Interviewer: What surface of the target does this minibinder cover?

Designer: A largely helical face of ribonuclease VapC from Brevundimonas, with small and nonpolar residues bordered by charged ones. All structures and binding effects here are model predictions, which experiments might contradict.

Interviewer: The target sequence is MKWLLDTNAFSEPGRARPDAGFADWFERTDEADMVLSVVTIGEMDRGLALMAEGARKIRLEAINRGALQAFDGHILPIDLRTARLWGDLSARLKADGLNFGVPDEMIAATALQHGLTVVSRDRRPFDASGCRVLSPWSE

The starting binder is RSKILKDADEAIEELMEKYPPSTRFKILMVIFARFVHRAFEEYGESEEFLEALASLEEKFSKMFKKLR

Predicted structure:
């Protein structure tokens, strides 16, 4: 395991027109090295639940189901160690006047717990948390 | 059946020939997403879209299971 994809990174491959830099990295990288957090699953499910009923929601739900089948066995839980790492991290960020929200901070804690590099388009929360970060987007 | 489903079969066949087993799951995911987007672009909000989507999802779900 090397790469923890954040929620935006998880969503990118299923977009109608994925970013070329991300797509190139995604194609070249061994899928055995890629993992997700259960937090990303919750964020995707929440986003879909908030969508209006219709064909757009139905197709995005189907794409999400396909992506989850591809990542079956690669989803990391939040356990007691994760929660403790997050508590310390959250307090440290607050002392520095920072708050990135529980989802991003939990993803950061998961990366620190397992020694993973976070794959993210917005590296700010993860840099501030002391994570290694890869941002393969072309920009 | 439809051209979308025939093209999906050809894309899956090409995936199996071009990509090593270690990358097939993620590429299958990408191909599935592209055919879902194509079905929506072709059929819009319609019964034809829902039928195409159900067929695509069944086809790709079987492939995900086969690759395991």
């Amino acid at each position: 395991m090397k790469w923890l994809l954040d929620t935006n990174a998880f969503s990118e491959p299923g977009r109608a027109r994925p970013d070329a830099g991300f797509a190139d990295w995604f194609e070249r990288t061994d899928e055995a090295d890629m993992v997700l957090s259960v937090v990303t699953i919750g964020e995707m499910d929440r986003g879909l639940a908030l969508m209006a009923e219709g064909a757009r929601k139905i197709r995005l739900e189907a794409i999400n189901r396909g992506a989850l089948q591809a990542f079956d066995g690669h989803i990391l839980p939040i356990d007691l160690r994760t929660a403790r790492l997050w508590g310390d991290l959250s307090a440290r960020l607050k002392a520095d006047g920072l708050n990135f929200g529980v989802p991003d901070e939990m993803i950061a804690a998961t990366a620190l717990q397992h020694g993973l590099t976070v794959v993210s388009r917005d590296r700010r929360p993860f840099d501030a948390s002391g994570c290694r970060v890869l941002s393969p987007w072309s920009e | 059946r439809s051209k979308i489903l025939k093209d999906a079969d050809e894309a899956i066949e090409e995936l199996m020939e071009k990509y090593p087993p270690s990358t097939r799951f993620k590429i299958l995911m990408v191909i599935f997403a592209r055919f879902v987007h194509r079905a929506f672009e072709e059929y819009g909000e319609s019964e034809e879209f829902l039928e195409a989507l159900a067929s695509l999802e069944e086809k790709f779900s079987k492939m995900f299971k086969k690759l395991r």

Estimate the effect of swapping the binder's arginine 24 to leucine, phenylalanine 25 to leucine, histidine 37 to glutamate and phenylalanine 64 to glutamine.

Designer: It likely impairs binding severely, and no reliable pose emerges. Binder His37 originally hydrogen-bonds to the target's Arg59 and the backbone of Gly14 and Ala16. Glutamate may suit those backbone partners poorly, though any of the swaps could be responsible.

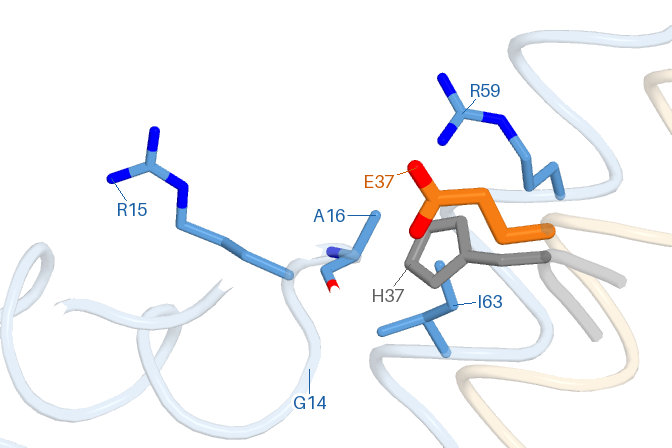
Histidine 37 to glutamate near target Gly14, Ala16 and Arg59, with old side chains gray, new ones orange and target residues blue. Each close-up shows one of several predicted models, with close polar atoms joined by dashes; the discussion ignores those that don't recur across predictions.

Interviewer: What do glutamate 57 to lysine and arginine 68 to phenylalanine do to affinity?

Designer: Predicted affinity falls sharply. Binder Glu57 loses its salt bridge to target Arg65, and binder position 68 loses its bridge to target Asp72, now just resting against target Gln69. Charge pairing probably matters here.

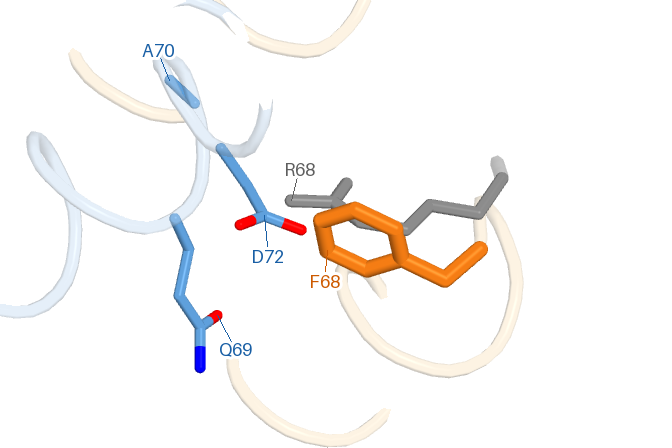
Arginine 68 to phenylalanine beside target Gln69 and Asp72.

Interviewer: With phenylalanine 25 to leucine, lysine 26 to arginine, valine 30 to alanine and phenylalanine 40 to lysine, does the binder hold on differently?

Designer: Yes, its modelled hold is far weaker, with no dependable placement. Binder Lys26 normally hydrogen-bonds to the backbone of target Phe26, Glu27 and Thr29, which arginine may not reproduce. Binder Lys40 would also put positive charge near target Arg59.

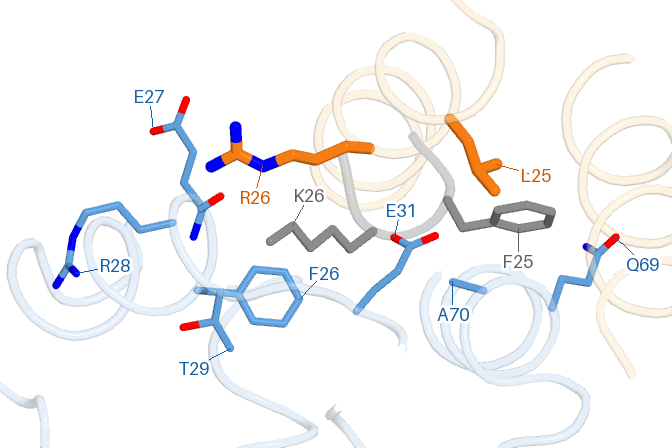
Lysine 26 to arginine and phenylalanine 25 to leucine, overlaid on the earlier pose, near target Phe26, Glu27 and Glu31.

Interviewer: Is methionine 29 to lysine, valine 30 to threonine, leucine 53 to glutamate and phenylalanine 64 to tyrosine an upgrade or a downgrade?

Designer: A large predicted downgrade, without a convincing pose. Binder Met29 lies against target Pro13, Phe26, Ala67 and Ala70, and binder Leu53 against target Ile58 and Ala62. Burying charges in such nonpolar surroundings is probably costly.

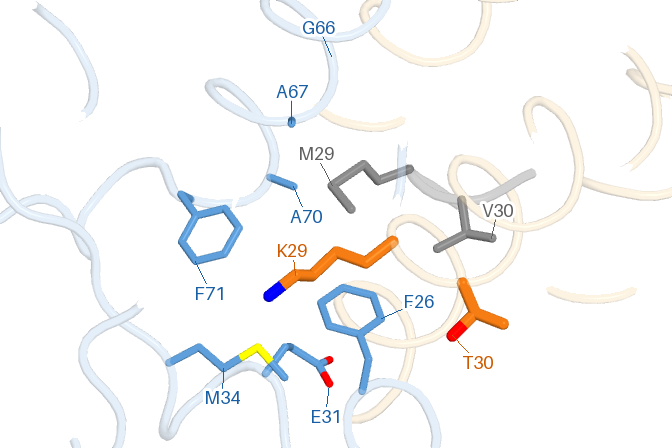
Methionine 29 to lysine and valine 30 to threonine near target Phe26, Ala67 and Ala70.

Interviewer: How would you estimate proline 21 to leucine with glutamate 57 to serine?

Designer: Binding likely suffers badly, and the pose becomes uncertain. Serine cannot form the salt bridge to target Arg65. Binder Pro21 hardly reaches the target, but may shape its own loop.

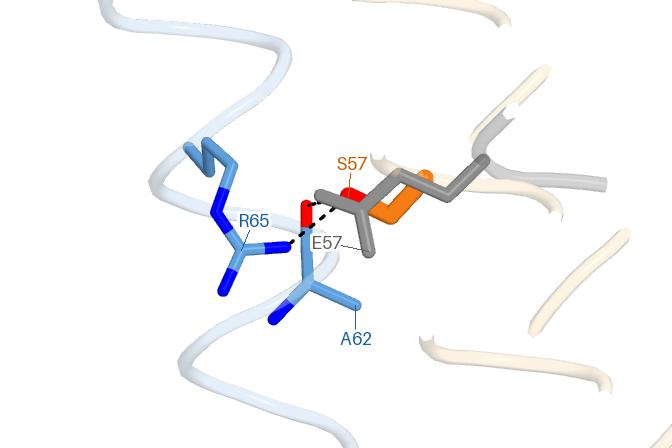
Glutamate 57 to serine beside target Ala62 and Arg65.

Interviewer: What happens with phenylalanine 25 to asparagine, lysine 26 to tyrosine, phenylalanine 40 to leucine and leucine 53 to tyrosine?

Designer: Computed affinity drops steeply, leaving no trustworthy pose. Tyrosine lacks the amine that binder Lys26 can offer the target's backbone, and leucine may cover target Ala55 and Arg59 less fully than binder Phe40.

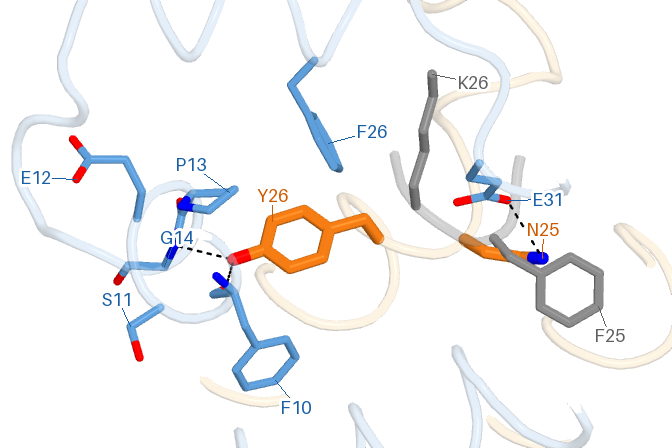
Lysine 26 to tyrosine and phenylalanine 25 to asparagine near target Pro13, Phe26 and Glu31.

Interviewer: Does phenylalanine 25 to asparagine with histidine 37 to asparagine change the hold?

Designer: Yes, it is predicted to hold on better. Binder Asn25 adds a side-chain hydrogen bond to target Glu31. Binder Asn37 keeps the bonds to target Gly14 and Arg59, while losing the one to Ala16. Either swap could explain the gain, and both carry forward in the best design so far.

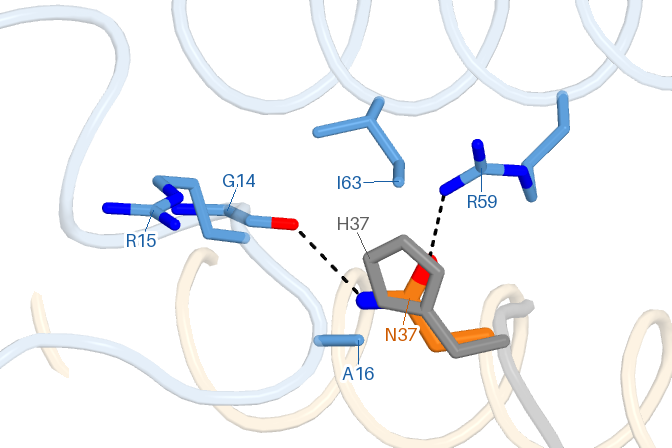
Histidine 37 to asparagine near target Gly14, Ala16 and Arg59.

Interviewer: Upgrade or downgrade for threonine 23 to glutamine with asparagine 25 to glycine?

Designer: A predicted downgrade. Binder Gln23 gains hydrogen bonds to target Asp30 and Glu31, but binder Gly25 keeps only its backbone bond to Glu31 and leaves target Ala70. Glycine's flexibility may also loosen the second helix.

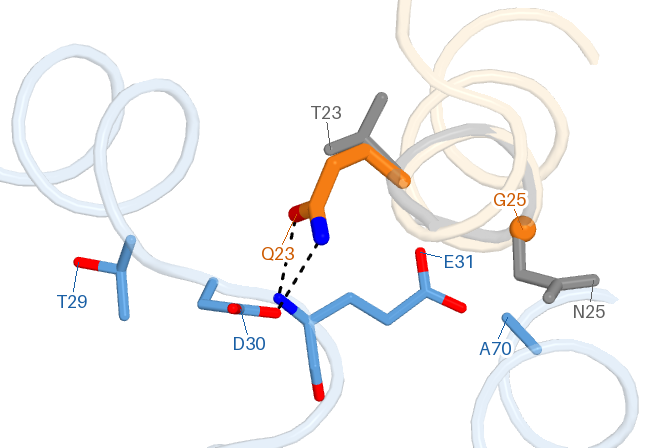
Asparagine 25 to glycine and threonine 23 to glutamine near target Asp30, Glu31 and Ala70.

Interviewer: What is your estimate for glutamate 45 to aspartate with serine 55 to glycine?

Designer: It likely maintains binding. The shorter binder Asp45 still touches target Ala55 but loses a hydrogen bond to its backbone, apparently at little cost. Binder position 55 has no lasting target contact either way. Neither swap is kept.

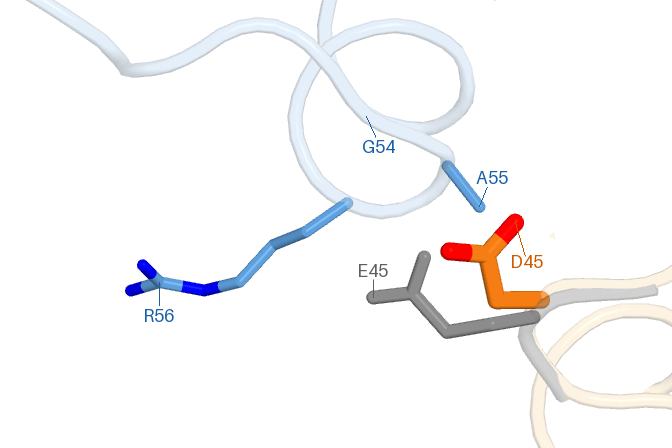
Glutamate 45 to aspartate beside target Ala55.

Interviewer: What do asparagine 25 to phenylalanine, asparagine 37 to phenylalanine, glutamate 41 to tyrosine and glycine 44 to serine do?

Designer: They greatly lower predicted affinity, and no clear pose remains. The starting binder accommodates Phe25, so I suspect Phe37 more, since its ring cannot hydrogen-bond to target Gly14 or Arg59. The other swaps may contribute.

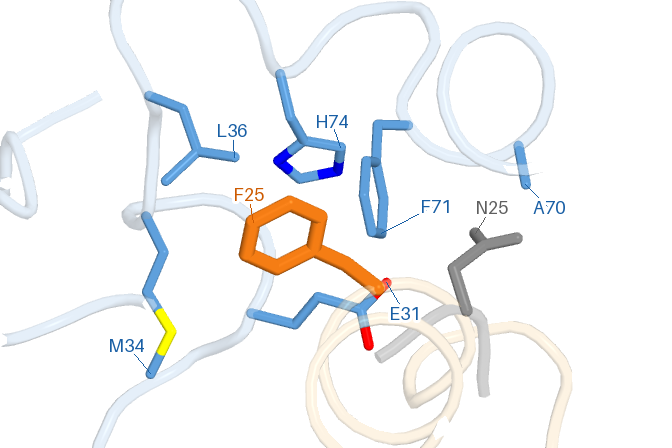
Asparagine 25 to phenylalanine near target Glu31, Ala70 and Phe71.

Interviewer: Does asparagine 25 to leucine with methionine 29 to tyrosine alter the hold?

Designer: Not really; the prediction is about the same. Binder Leu25 retains only the backbone bond to target Glu31. Binder Tyr29 trades target Phe26 and Phe71 for Ile63 and Gly66, suggesting room for another large, mostly nonpolar residue. The best design so far stands.

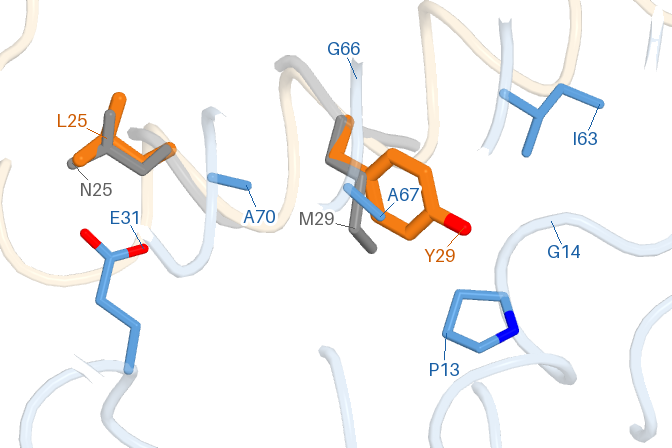
Methionine 29 to tyrosine and asparagine 25 to leucine near target Pro13, Glu31 and Ile63.

Interviewer: Is alanine 33 to arginine with glycine 44 to leucine an upgrade or a downgrade?

Designer: A modelled downgrade. Binder Arg33 touches target Gly14 and Ile63 as alanine does, but binder Asn37 loses its bond to Gly14, and binder Val30 leaves target Phe26. Arginine's bulk may displace them. Binder position 44 still only grazes the target.

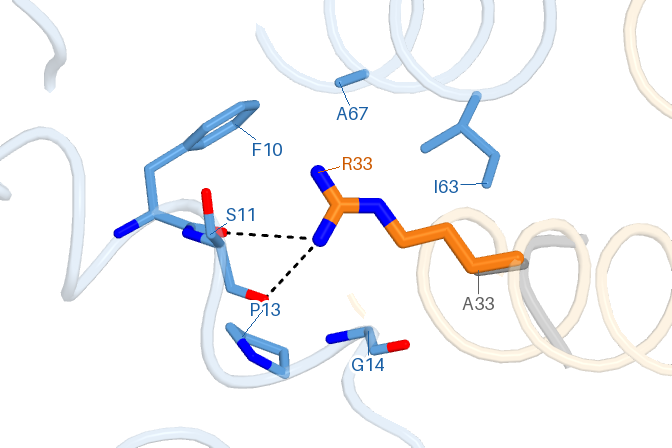
Alanine 33 to arginine near target Gly14 and Ile63.

Interviewer: Estimate lysine 26 to asparagine, alanine 33 to phenylalanine, valine 36 to methionine and phenylalanine 64 to glutamine.

Designer: Binding is likely much impaired. Binder Asn26 misses the backbone of target Glu27, and binder Gln64 gives up target Gly66 and Ala70. Binder Phe33 and Met36 add contacts with target Pro13 and Ala62 respectively, which apparently cannot compensate.

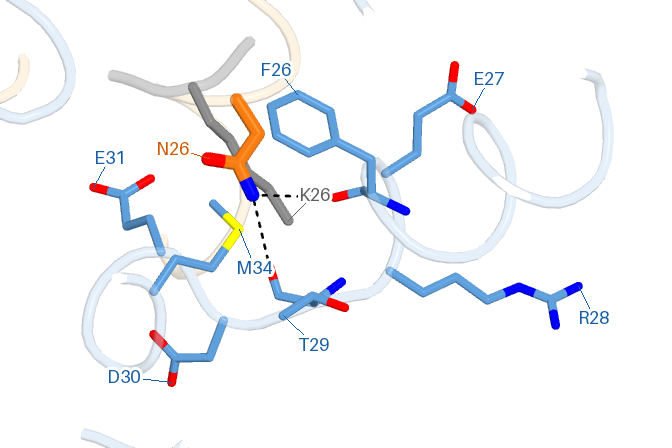
Lysine 26 to asparagine beside target Phe26, Glu27 and Thr29.

Interviewer: Where does affinity go with methionine 29 to proline, phenylalanine 32 to isoleucine, glutamate 45 to aspartate and phenylalanine 49 to leucine?

Designer: Far down in the prediction, with no settled pose. Proline may distort the second helix. The smaller replacements may also leave gaps where binder Phe32 covers target Ala62 and Gly66, and binder Phe49 covers target Ala55 and Arg59.

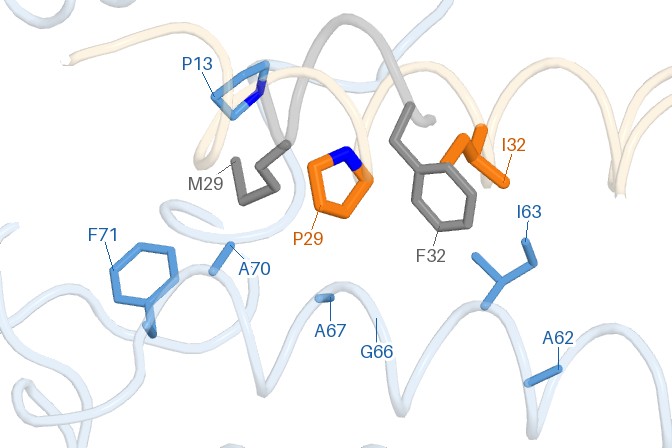
Methionine 29 to proline and phenylalanine 32 to isoleucine near target Pro13, Ala62 and Gly66.

Interviewer: Does the hold differ with methionine 29 to glutamine and glutamate 57 to glutamine?

Designer: Yes, it is expected to weaken greatly. Binder Gln29 keeps target Ala67 and Ala70 but loses Pro13, Phe26 and Phe71. Binder Gln57, being neutral, forfeits the salt bridge to target Arg65. Similar size seems insufficient without matching chemistry.

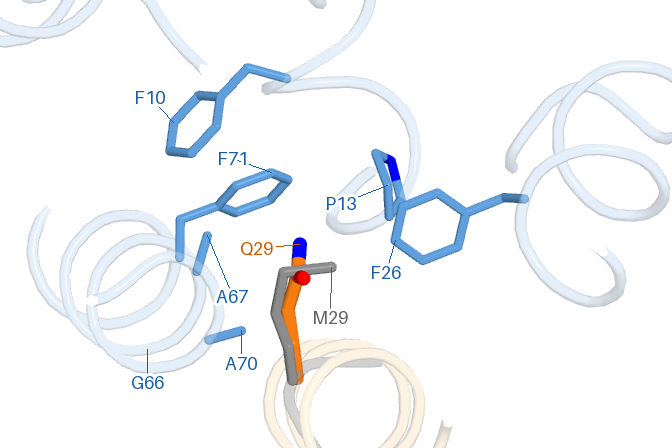
Methionine 29 to glutamine near target Pro13, Phe26 and Phe71.

Interviewer: Upgrade or downgrade for asparagine 25 to serine, isoleucine 27 to methionine, alanine 52 to valine and serine 55 to glycine?

Designer: A predicted upgrade, and all four swaps carry forward. Binder Met27 lies against target Glu27, which isoleucine only brushes, and binder Lys18 gains a salt bridge there. Binder Ser25 keeps just the backbone bond to target Glu31, while binder Ser22 adds another. Binder positions 52 and 55 make no steady contact, and no single swap can be credited.

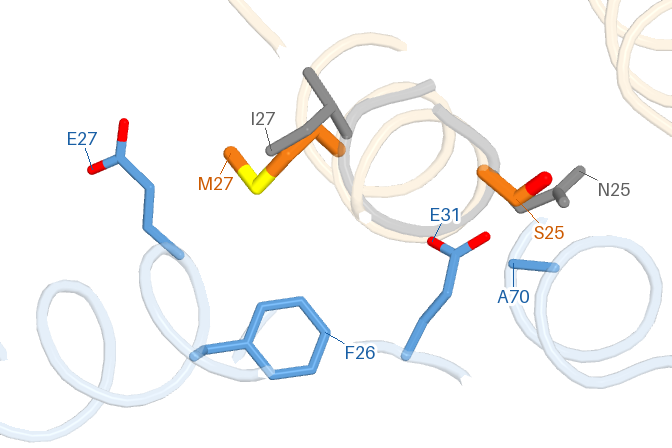
Asparagine 25 to serine and isoleucine 27 to methionine near target Glu27 and Glu31.

Interviewer: How do you estimate valine 36 to isoleucine, asparagine 37 to glutamate, phenylalanine 40 to leucine and glutamate 41 to arginine?

Designer: They likely impair binding heavily, with no credible pose. Binder Glu37 cannot donate asparagine's hydrogen bond to the backbone of target Gly14, and binder Leu40 offers less surface to target Ala55, Arg56 and Arg59. Either might contribute.

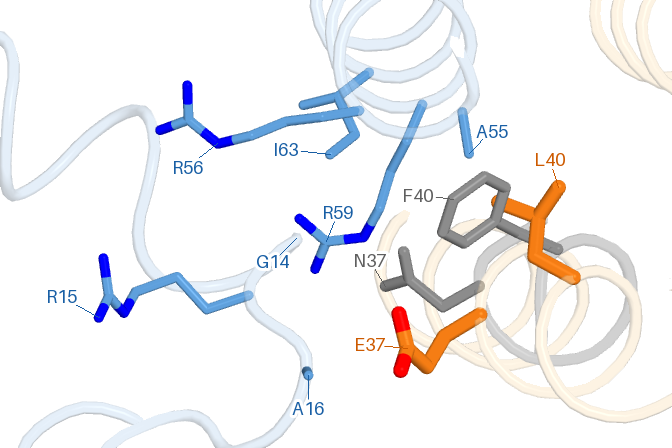
Asparagine 37 to glutamate and phenylalanine 40 to leucine near target Gly14, Arg56 and Arg59.

Interviewer: Which design comes out best overall?

Designer: The one carrying Ser25, Met27, Asn37, Val52 and Gly55. It is predicted to bind far better than the start, with a confidently modelled interface.

Its sequence is RSKILKDADEAIEELMEKYPPSTRSKMLMVIFARFVNRAFEEYGESEEFLEVLAGLEEKFSKMFKKLR

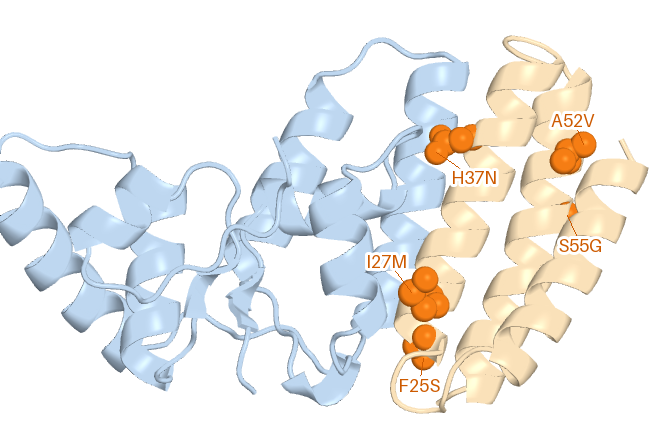
The final complex, with the target pale blue, the binder pale orange and side chains changed from the start as orange spheres.

Interviewer: So what does this target want from a binder?

Designer: The predictions favor a nonpolar center, with methionine or perhaps tyrosine at binder position 29, a small residue at 33, and Phe32, Phe40, Phe49, Leu53 and Phe64 retained. Around it, they favor binder Lys26 and Asn37 bonding to the target's backbone, and binder Lys18, Glu57 and Arg68 pairing with target Glu27, Arg65 and Asp72. Binder position 25 accepts several side chains while its backbone bonds to target Glu31.

The swaps always come in groups, so individual causes remain inferences. Still, the predictions argue against charge or proline in the nonpolar center, bulk at binder position 33, glutamate or phenylalanine at 37, and removing the negative charge at 57.